Shaping a minibinder against an iron-molybdenum cofactor biosynthesis protein

An arginine, set in a loop just after a proline, is the most distinctive residue at this site, offering a positive charge on a long stem with nonpolar neighbours. It belongs to the target, a bacterial dinitrogenase iron-molybdenum cofactor biosynthesis domain-containing protein. All structures here are modelled, and every effect on binding is a prediction drawn from them rather than a measurement.

The target sequence: MTLHKIAIPILGEEIVPRFDLTTEVIILTTVNDSDIQDKKIIVLPRSSSDELCHTLLAQDINTLICGAIEDEYYEFLKWKKIKVFDGVSGAWASAFKRWQTQTLNPGDILFTRMVEGNFI

The starting design, a 66-residue helical minibinder: DEEFLNKVIKEILDGKKFRITFRNFVEYLLRFPEYFIKKKGKDSKEIEKLIKKAIKVYEKLEKEKQ

Here is the predicted structure of the unmutated complex.
């Protein structure tokens, strides 16, 4: 049995577009990289990349799924051996589903697909 | 036109160096302009003009690349 903790900075139902403007993070604890064992939301005392990085380390996060991230923080998290899927946009549940099925890629745009000229 | 796009990106991202592709940047701008713009009176109006120009340049570049 392997526990894997995924953090997704969120704004309501969506991934927050900027890592440095994050105030809420959903943390999903999975078993065997698939089934959700636990789900919690952490509210940050302030929006800052430093504060979020400290929270990710304190929560023993293995994988981060986020929007736009500053280059220096991306490199820091990688140095700490956190897997980062950055530049992901859309509903956080959609990104998590893609992660569960090993089809999530950095830069994925996961708004409602194939709506003529409309991205939601 | 690359120099213009870099100026727009820098202005909108508050001078910060973000790790995003230009395509993702434009998609974010179309969907979440307020997250990439500190909206303050006339600054937001100037940024809106830059966004519209950047979108047009992006669309032209995508057609020429493909």
């Amino acid at each position: 049995m392997t526990l894997h903790k995924i953090a997704i900075p969120i704004l309501g139902e969506e991934i927050v577009p900027r890592f440095d403007l994050t105030t809420e993070v959903i943390i999903l604890t999975t078993v065997n990289d698939s089934d959700i064992q636990d789900k919690k939301i952490i509210v940050l005392p302030r929006s800052s990349s430093d504060e979020l990085c400290h929270t990710l380390l304190a929560q023993d996060i293995n994988t981060l799924i986020c929007g736009a991230i500053e280059d220096e923080y991306y490199e820091f998290l990688k140095w700490k051996k956190i897997k980062v899927f950055d530049g992901v946009s859309g509903a956080w549940a959609s990104a998590f589903k893609r992660w569960q099925t090993q089809t999530l890629n950095p830069g994925d745009i996961l708004f409602t697909r194939m709506v003529e000229g409309n991205f939601i | 036109d690359e120099e213009f796009l870099n100026k727009v990106i820098k202005e909108i991202l508050d001078g910060k160096k973000f790790r995003i592709t230009f395509r993702n940047f434009v998609e974010y701008l179309l969907r979440f302009p307020e997250y990439f713009i500190k909206k303050k009176g006339k600054d937001s109006k100037e940024i809106e003009k830059l966004i519209k120009k950047a979108i047009k340049v992006y669309e032209k570049l995508e057609k020429e690349k493909q």

The starting design has no reliably placed binding mode. After the first change, I20E, the predicted affinity is lower. A nonpolar residue in a binder loop becomes an acid, but neither version docks convincingly, so no contacts explain the drop.

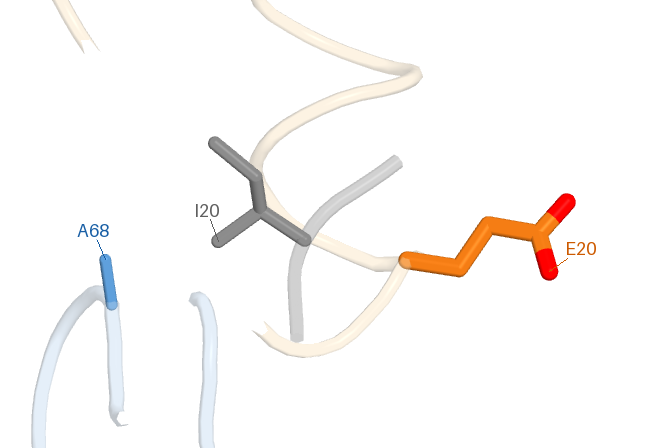
I20E near target A68, with the old side chain gray, the new one orange and the target blue. In every panel, a dashed line is a polar contact in that particular model; the text counts only contacts that most of the models share.

The variant with R19Q, N24K, R31P and F32S is expected to associate less readily than the starting design. These changes fall in helix 2 and its flanking loops, and the placement stays uncertain. Proline may disturb the helix, though its effect cannot be separated from the rest.

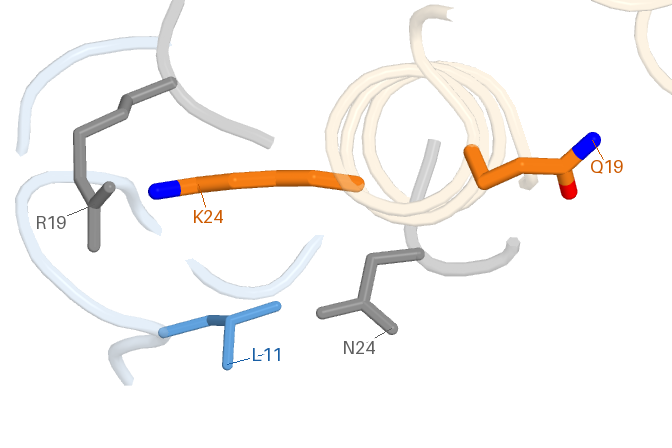
N24K and R19Q near target L11, with the old binder laid onto the new pose.

Compared with the starting design, the binder carrying E27F and Y28L shows a gain in predicted affinity. A defined complex now appears. On helix 2, F27 rests against target I109 and F111, while L28 only grazes target P17 and S89. A ring plausibly suits that nonpolar patch better than a carboxylate, although either change could be responsible. Both are carried forward.

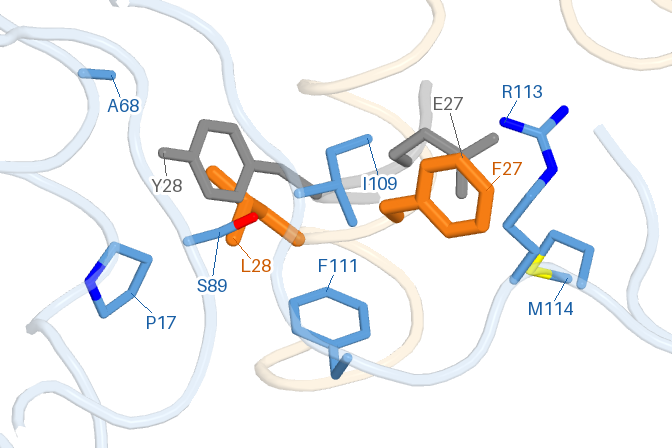
E27F and Y28L among target P17, S89, I109, F111 and M114.

Versus the best design so far, the variant with R31N and Y35F is predicted to be the weaker binder. Binder R31, on helix 2, has a salt bridge to target E14 and leans on target F111. Binder Y35, on helix 3, lies against target L11, P17 and L21, with a backbone hydrogen bond to target R18. The variant has no dependable placement, perhaps because this design needs the salt bridge.

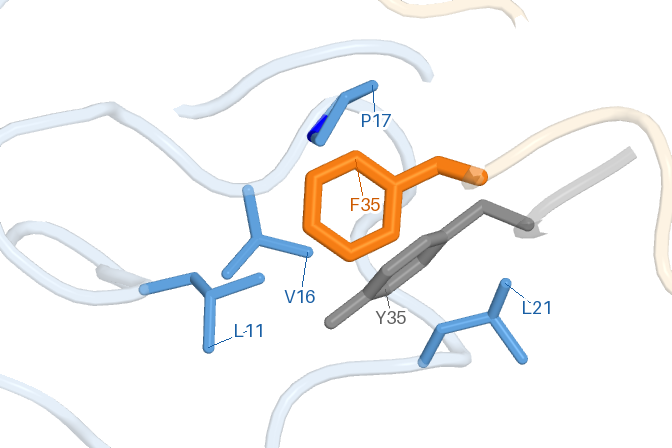
Y35F beside target L11, V16, P17 and L21.

After F32Q alone, the computed affinity is lower. The phenylalanine, in the loop following binder helix 2, covers target E14 and P17, and with glutamine the docking becomes uncertain. At this stage the interface seems to depend on that ring's packing.

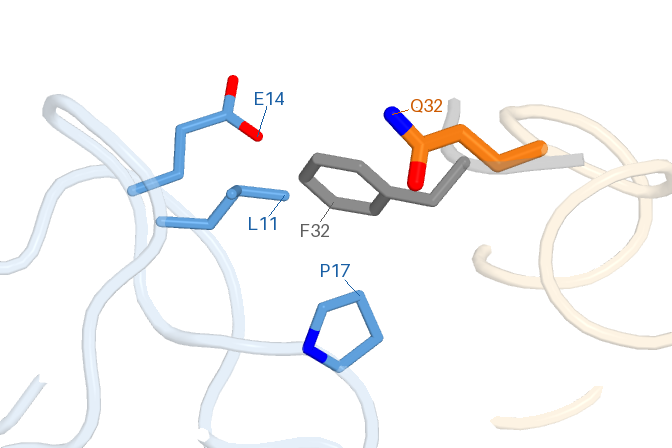
F32Q beside target L11, E14 and P17.

With F22L, F27E, L28Y and F32K, the binder is expected to associate less readily than the best design so far. Binder F22 has no lasting contact, but the other changes undo the helix 2 gain and remove the ring beside target P17. No clear complex forms, consistent with glutamate being a poor partner for target I109 and F111.

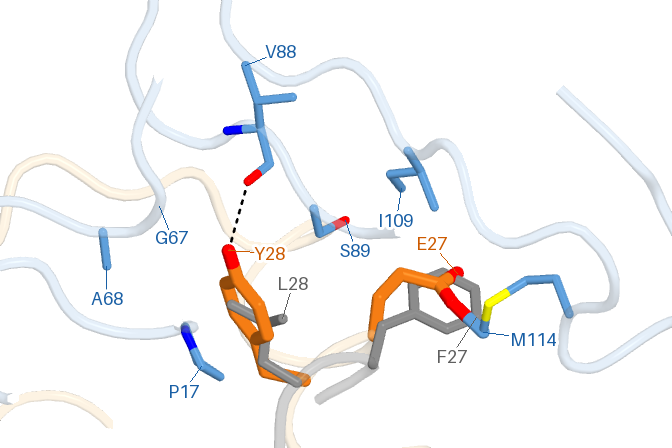
L28Y and F27E among target P17, A68, S89, I109 and M114.

The binder carrying K16R, V26L, Y35F and Y58L shows a predicted loss of affinity against the best design so far. Beforehand, loop residue K16 touches target E70, Y35 occupies the patch around target P17, and V26 and Y58 make no steady contact. Afterwards the binding mode is unresolved, and no single change can be blamed.

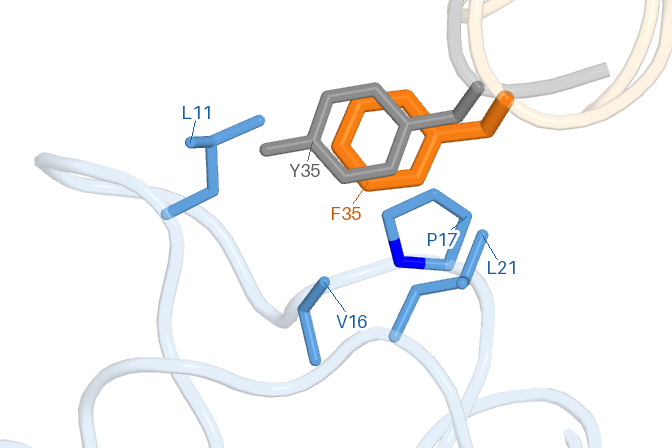
Y35F with target L11, V16, P17 and L21.

Versus the best design so far, the K38E variant is modelled as the weaker binder. This loop lysine has no regular partner on the target, yet reversing its charge leaves the docking in doubt. The contacts do not explain it.

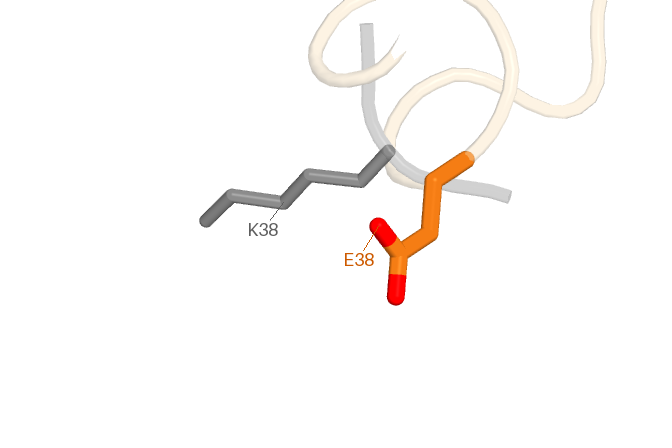
K38E, with no target residue near enough to draw.

After N24Q and F32K, the predicted affinity is lower. Binder N24, on helix 2, hydrogen-bonds to the backbone of target G107 and touches target I109, an arrangement a longer amide may fit poorly. The ring at binder position 32 also goes, and although lysine could in principle pair with target E14, no convincing complex emerges.

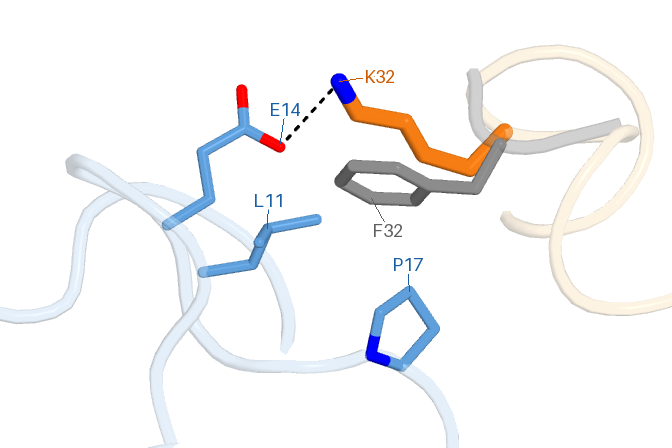
F32K beside target L11, E14 and P17.

The variant with F18K and I55Y is expected to associate much less readily than the best design so far. Binder F18 reaches from a loop to target D20, A68, I69 and E70, whereas I55, on helix 4, has no steady contact. The variant cannot be placed reliably. Despite the nearby acids, this spot may need a broad ring more than a positive charge, though I55Y could contribute.

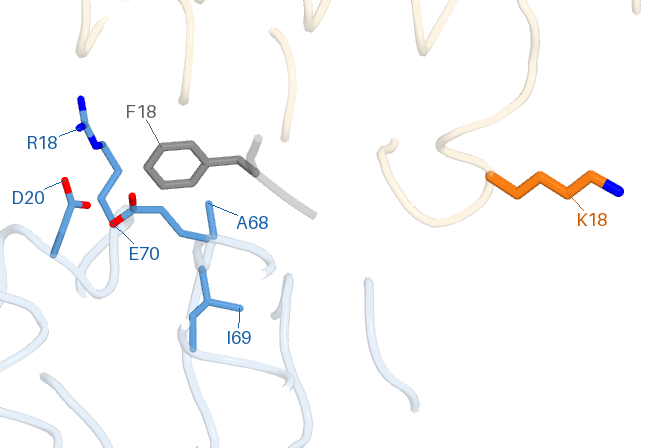
F18K near target R18, D20, A68, I69 and E70, with the variant laid onto the earlier design's pose.

Compared with the best design so far, the binder carrying L13S, F18N, R19S and E59Y shows a large loss of computed affinity. Binder L13 only brushes target R18, and E59 has no stable partner. Binder R19, however, pairs its backbone with target I69, lies along target D71 and Y74, and forms a salt bridge with target D86. Losing that side chain together with the adjacent F18 ring probably explains why the defined complex disappears.

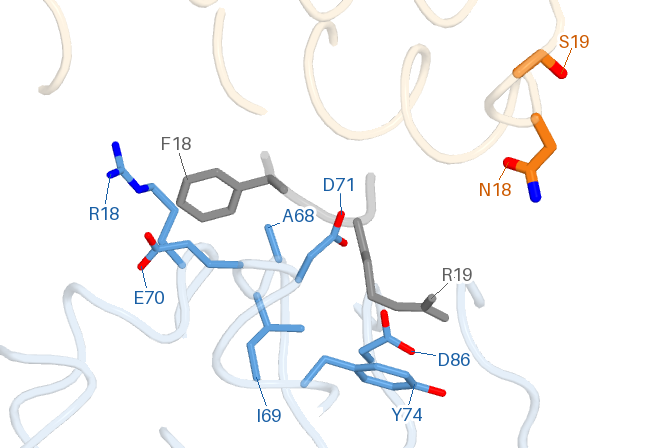
F18N and R19S near target A68, I69, D71, Y74 and D86, with the variant laid onto the earlier design's pose.

Versus the best design so far, the variant with L13F, R31N, F32Q and Y35F is predicted to be the stronger binder. On helix 1, F13 now presses on target R18 and A68. Binder N31 gives up the salt bridge but keeps target F111, adds M114 and V115, and hydrogen-bonds to the V115 backbone. Binder Q32 hydrogen-bonds to target E14, keeps P17 and adds F111. Binder F35 loses the backbone hydrogen bond but spreads across target L11, V16, P17, R18 and L21.

Elsewhere, binder D14 gains a salt bridge to target R18 and binder L30 meets target V115, while binder F27 leaves target F111 and binder F36 leaves target R18. Three of these changes fared worse in earlier variants, so context matters. Perhaps F13 supports the new arrangement, or Q32 takes over target E14 once R31 is gone; no variant separates these ideas. All four are carried forward.

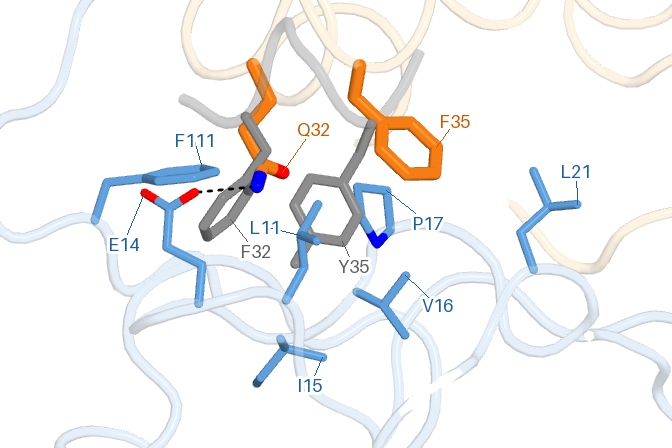
Y35F and F32Q near target L11, E14, P17, L21 and F111, with the old binder laid onto the new pose.

After S44P, the predicted affinity is much higher. Neither serine nor proline at this helix 4 position keeps contact with the target, and the visible gain is remote, where binder F27 reaches target I120. Proline often suits the start of a helix and may steady the fold, but the contacts alone do not account for so large an effect. The change is kept.

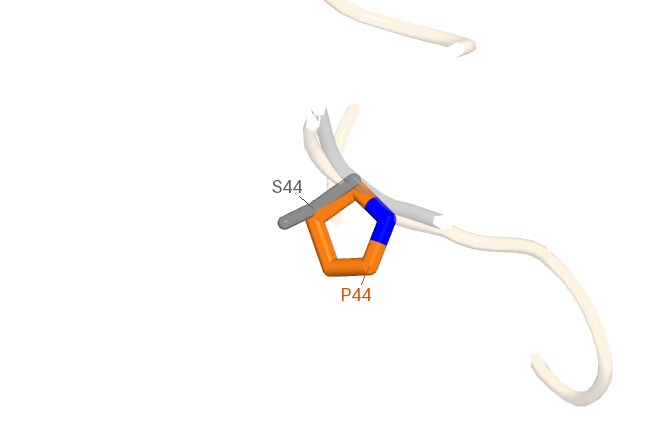
S44P, with no target residue near enough to draw.

With F36W and K63I, the binder is expected to associate much less readily than the best design so far. On helix 3, W36 keeps target P17 and adds R18, while position 63, on helix 4, loses a faint touch on target N118. Binder Q32 gains a hydrogen bond to the backbone of target I15, but binder K40 comes near the like-charged target R18. Binder N24, F27 and L30 also lose their packing against target I109, I120 and V115, respectively. The bulkier ring may be levering helix 2 away.

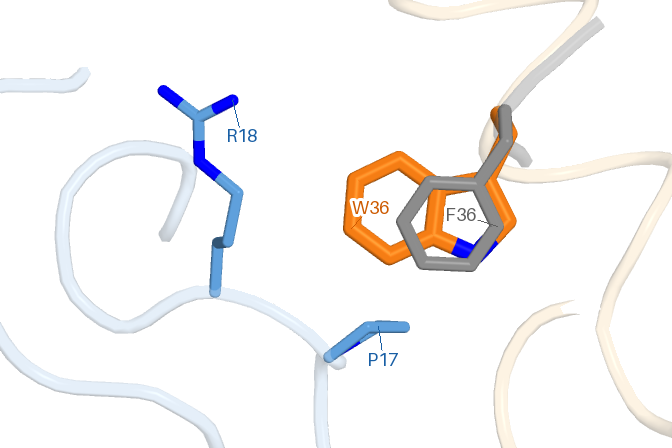
F36W beside target P17 and R18.

The binder carrying only F36W shows a large loss of predicted affinity against the best design so far. Where phenylalanine sits on target P17, tryptophan leaves no trustworthy docking. This change is therefore damaging without K63I, plausibly because the indole is too large.

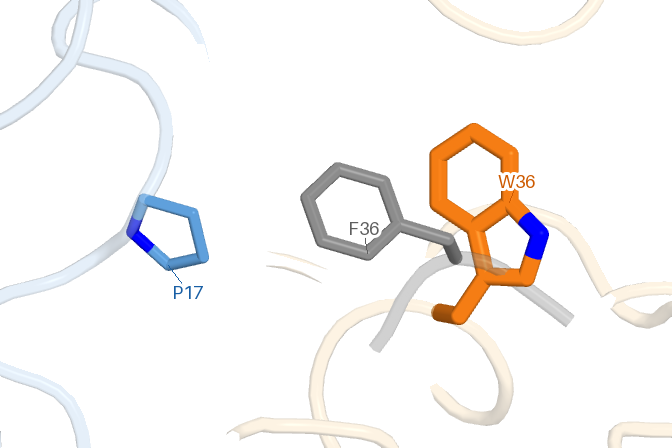
F36W beside target P17.

Versus the best design so far, the variant with F18R and L28Y is modelled as much the weaker binder. It removes the binder's ring from target R18, D20, A68, I69 and E70, and puts tyrosine where leucine lightly touches target P17, S89 and F111. The placement becomes uncertain. Neither change is isolated, but every variant replacing F18 has fared far worse.

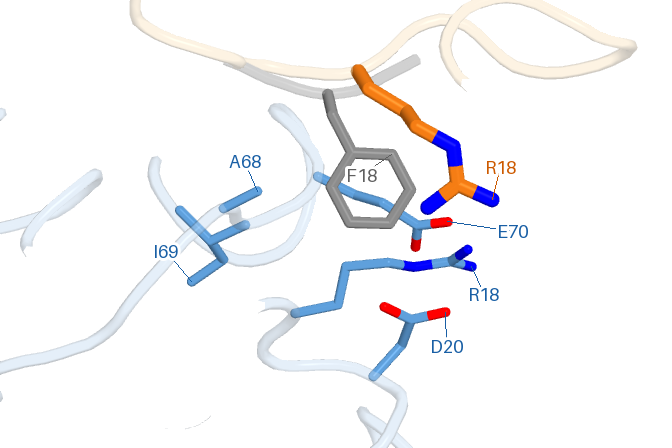
Binder change F18R among target R18, D20, A68, I69 and E70.

The best design overall is the S44P variant, which also carries L13F, E27F, Y28L, R31N, F32Q and Y35F. It is predicted to bind far better than the start, through a confidently modelled interface.

Its sequence: DEEFLNKVIKEIFDGKKFRITFRNFVFLLLNQPEFFIKKKGKDPKEIEKLIKKAIKVYEKLEKEKQ

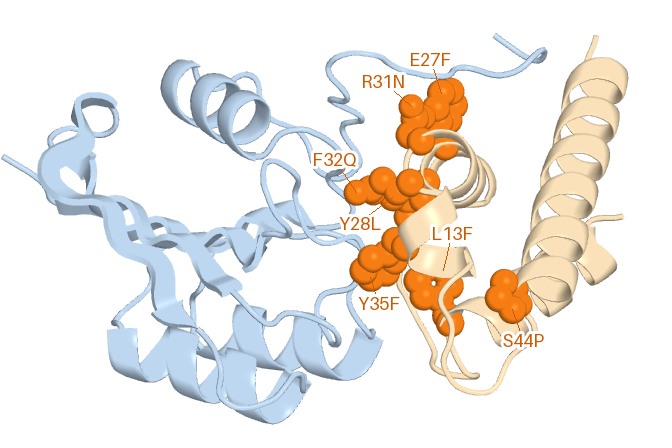
The final complex, with the target pale blue, the binder pale orange and side chains that differ from the start as orange spheres.

The predictions favor a binder that surrounds the target's P17 and R18 loop with phenylalanines, at binder positions 13, 18, 35 and 36. They also favor nonpolar side chains facing the target's C-terminal stretch. There, binder F27 meets target I109, M114, F119 and I120, while binder V26, L30 and Y58 help enclose target F119. Leucine accompanies F27 at position 28, making only light contact.

Polar groups are favored where they have specific partners. Binder D14, K16 and R19 pair with target R18, D20 and D86, respectively, and the backbones of binder K17 and R19 bond to those of target D71 and I69. The amides of binder N24 and N31 find target backbone, and Q32 finds target E14, although N31, Q32 and F35 come out ahead only as a set with F13. Away from the interface, proline is favored at position 44.

The predictions argue against tryptophan at binder position 36 and, in the backgrounds tried, glutamate at 20 or 38. With less certainty, because those changes came in groups, they also discourage replacing F18 with a polar or charged residue, shortening R19, or restoring glutamate and tyrosine at 27 and 28.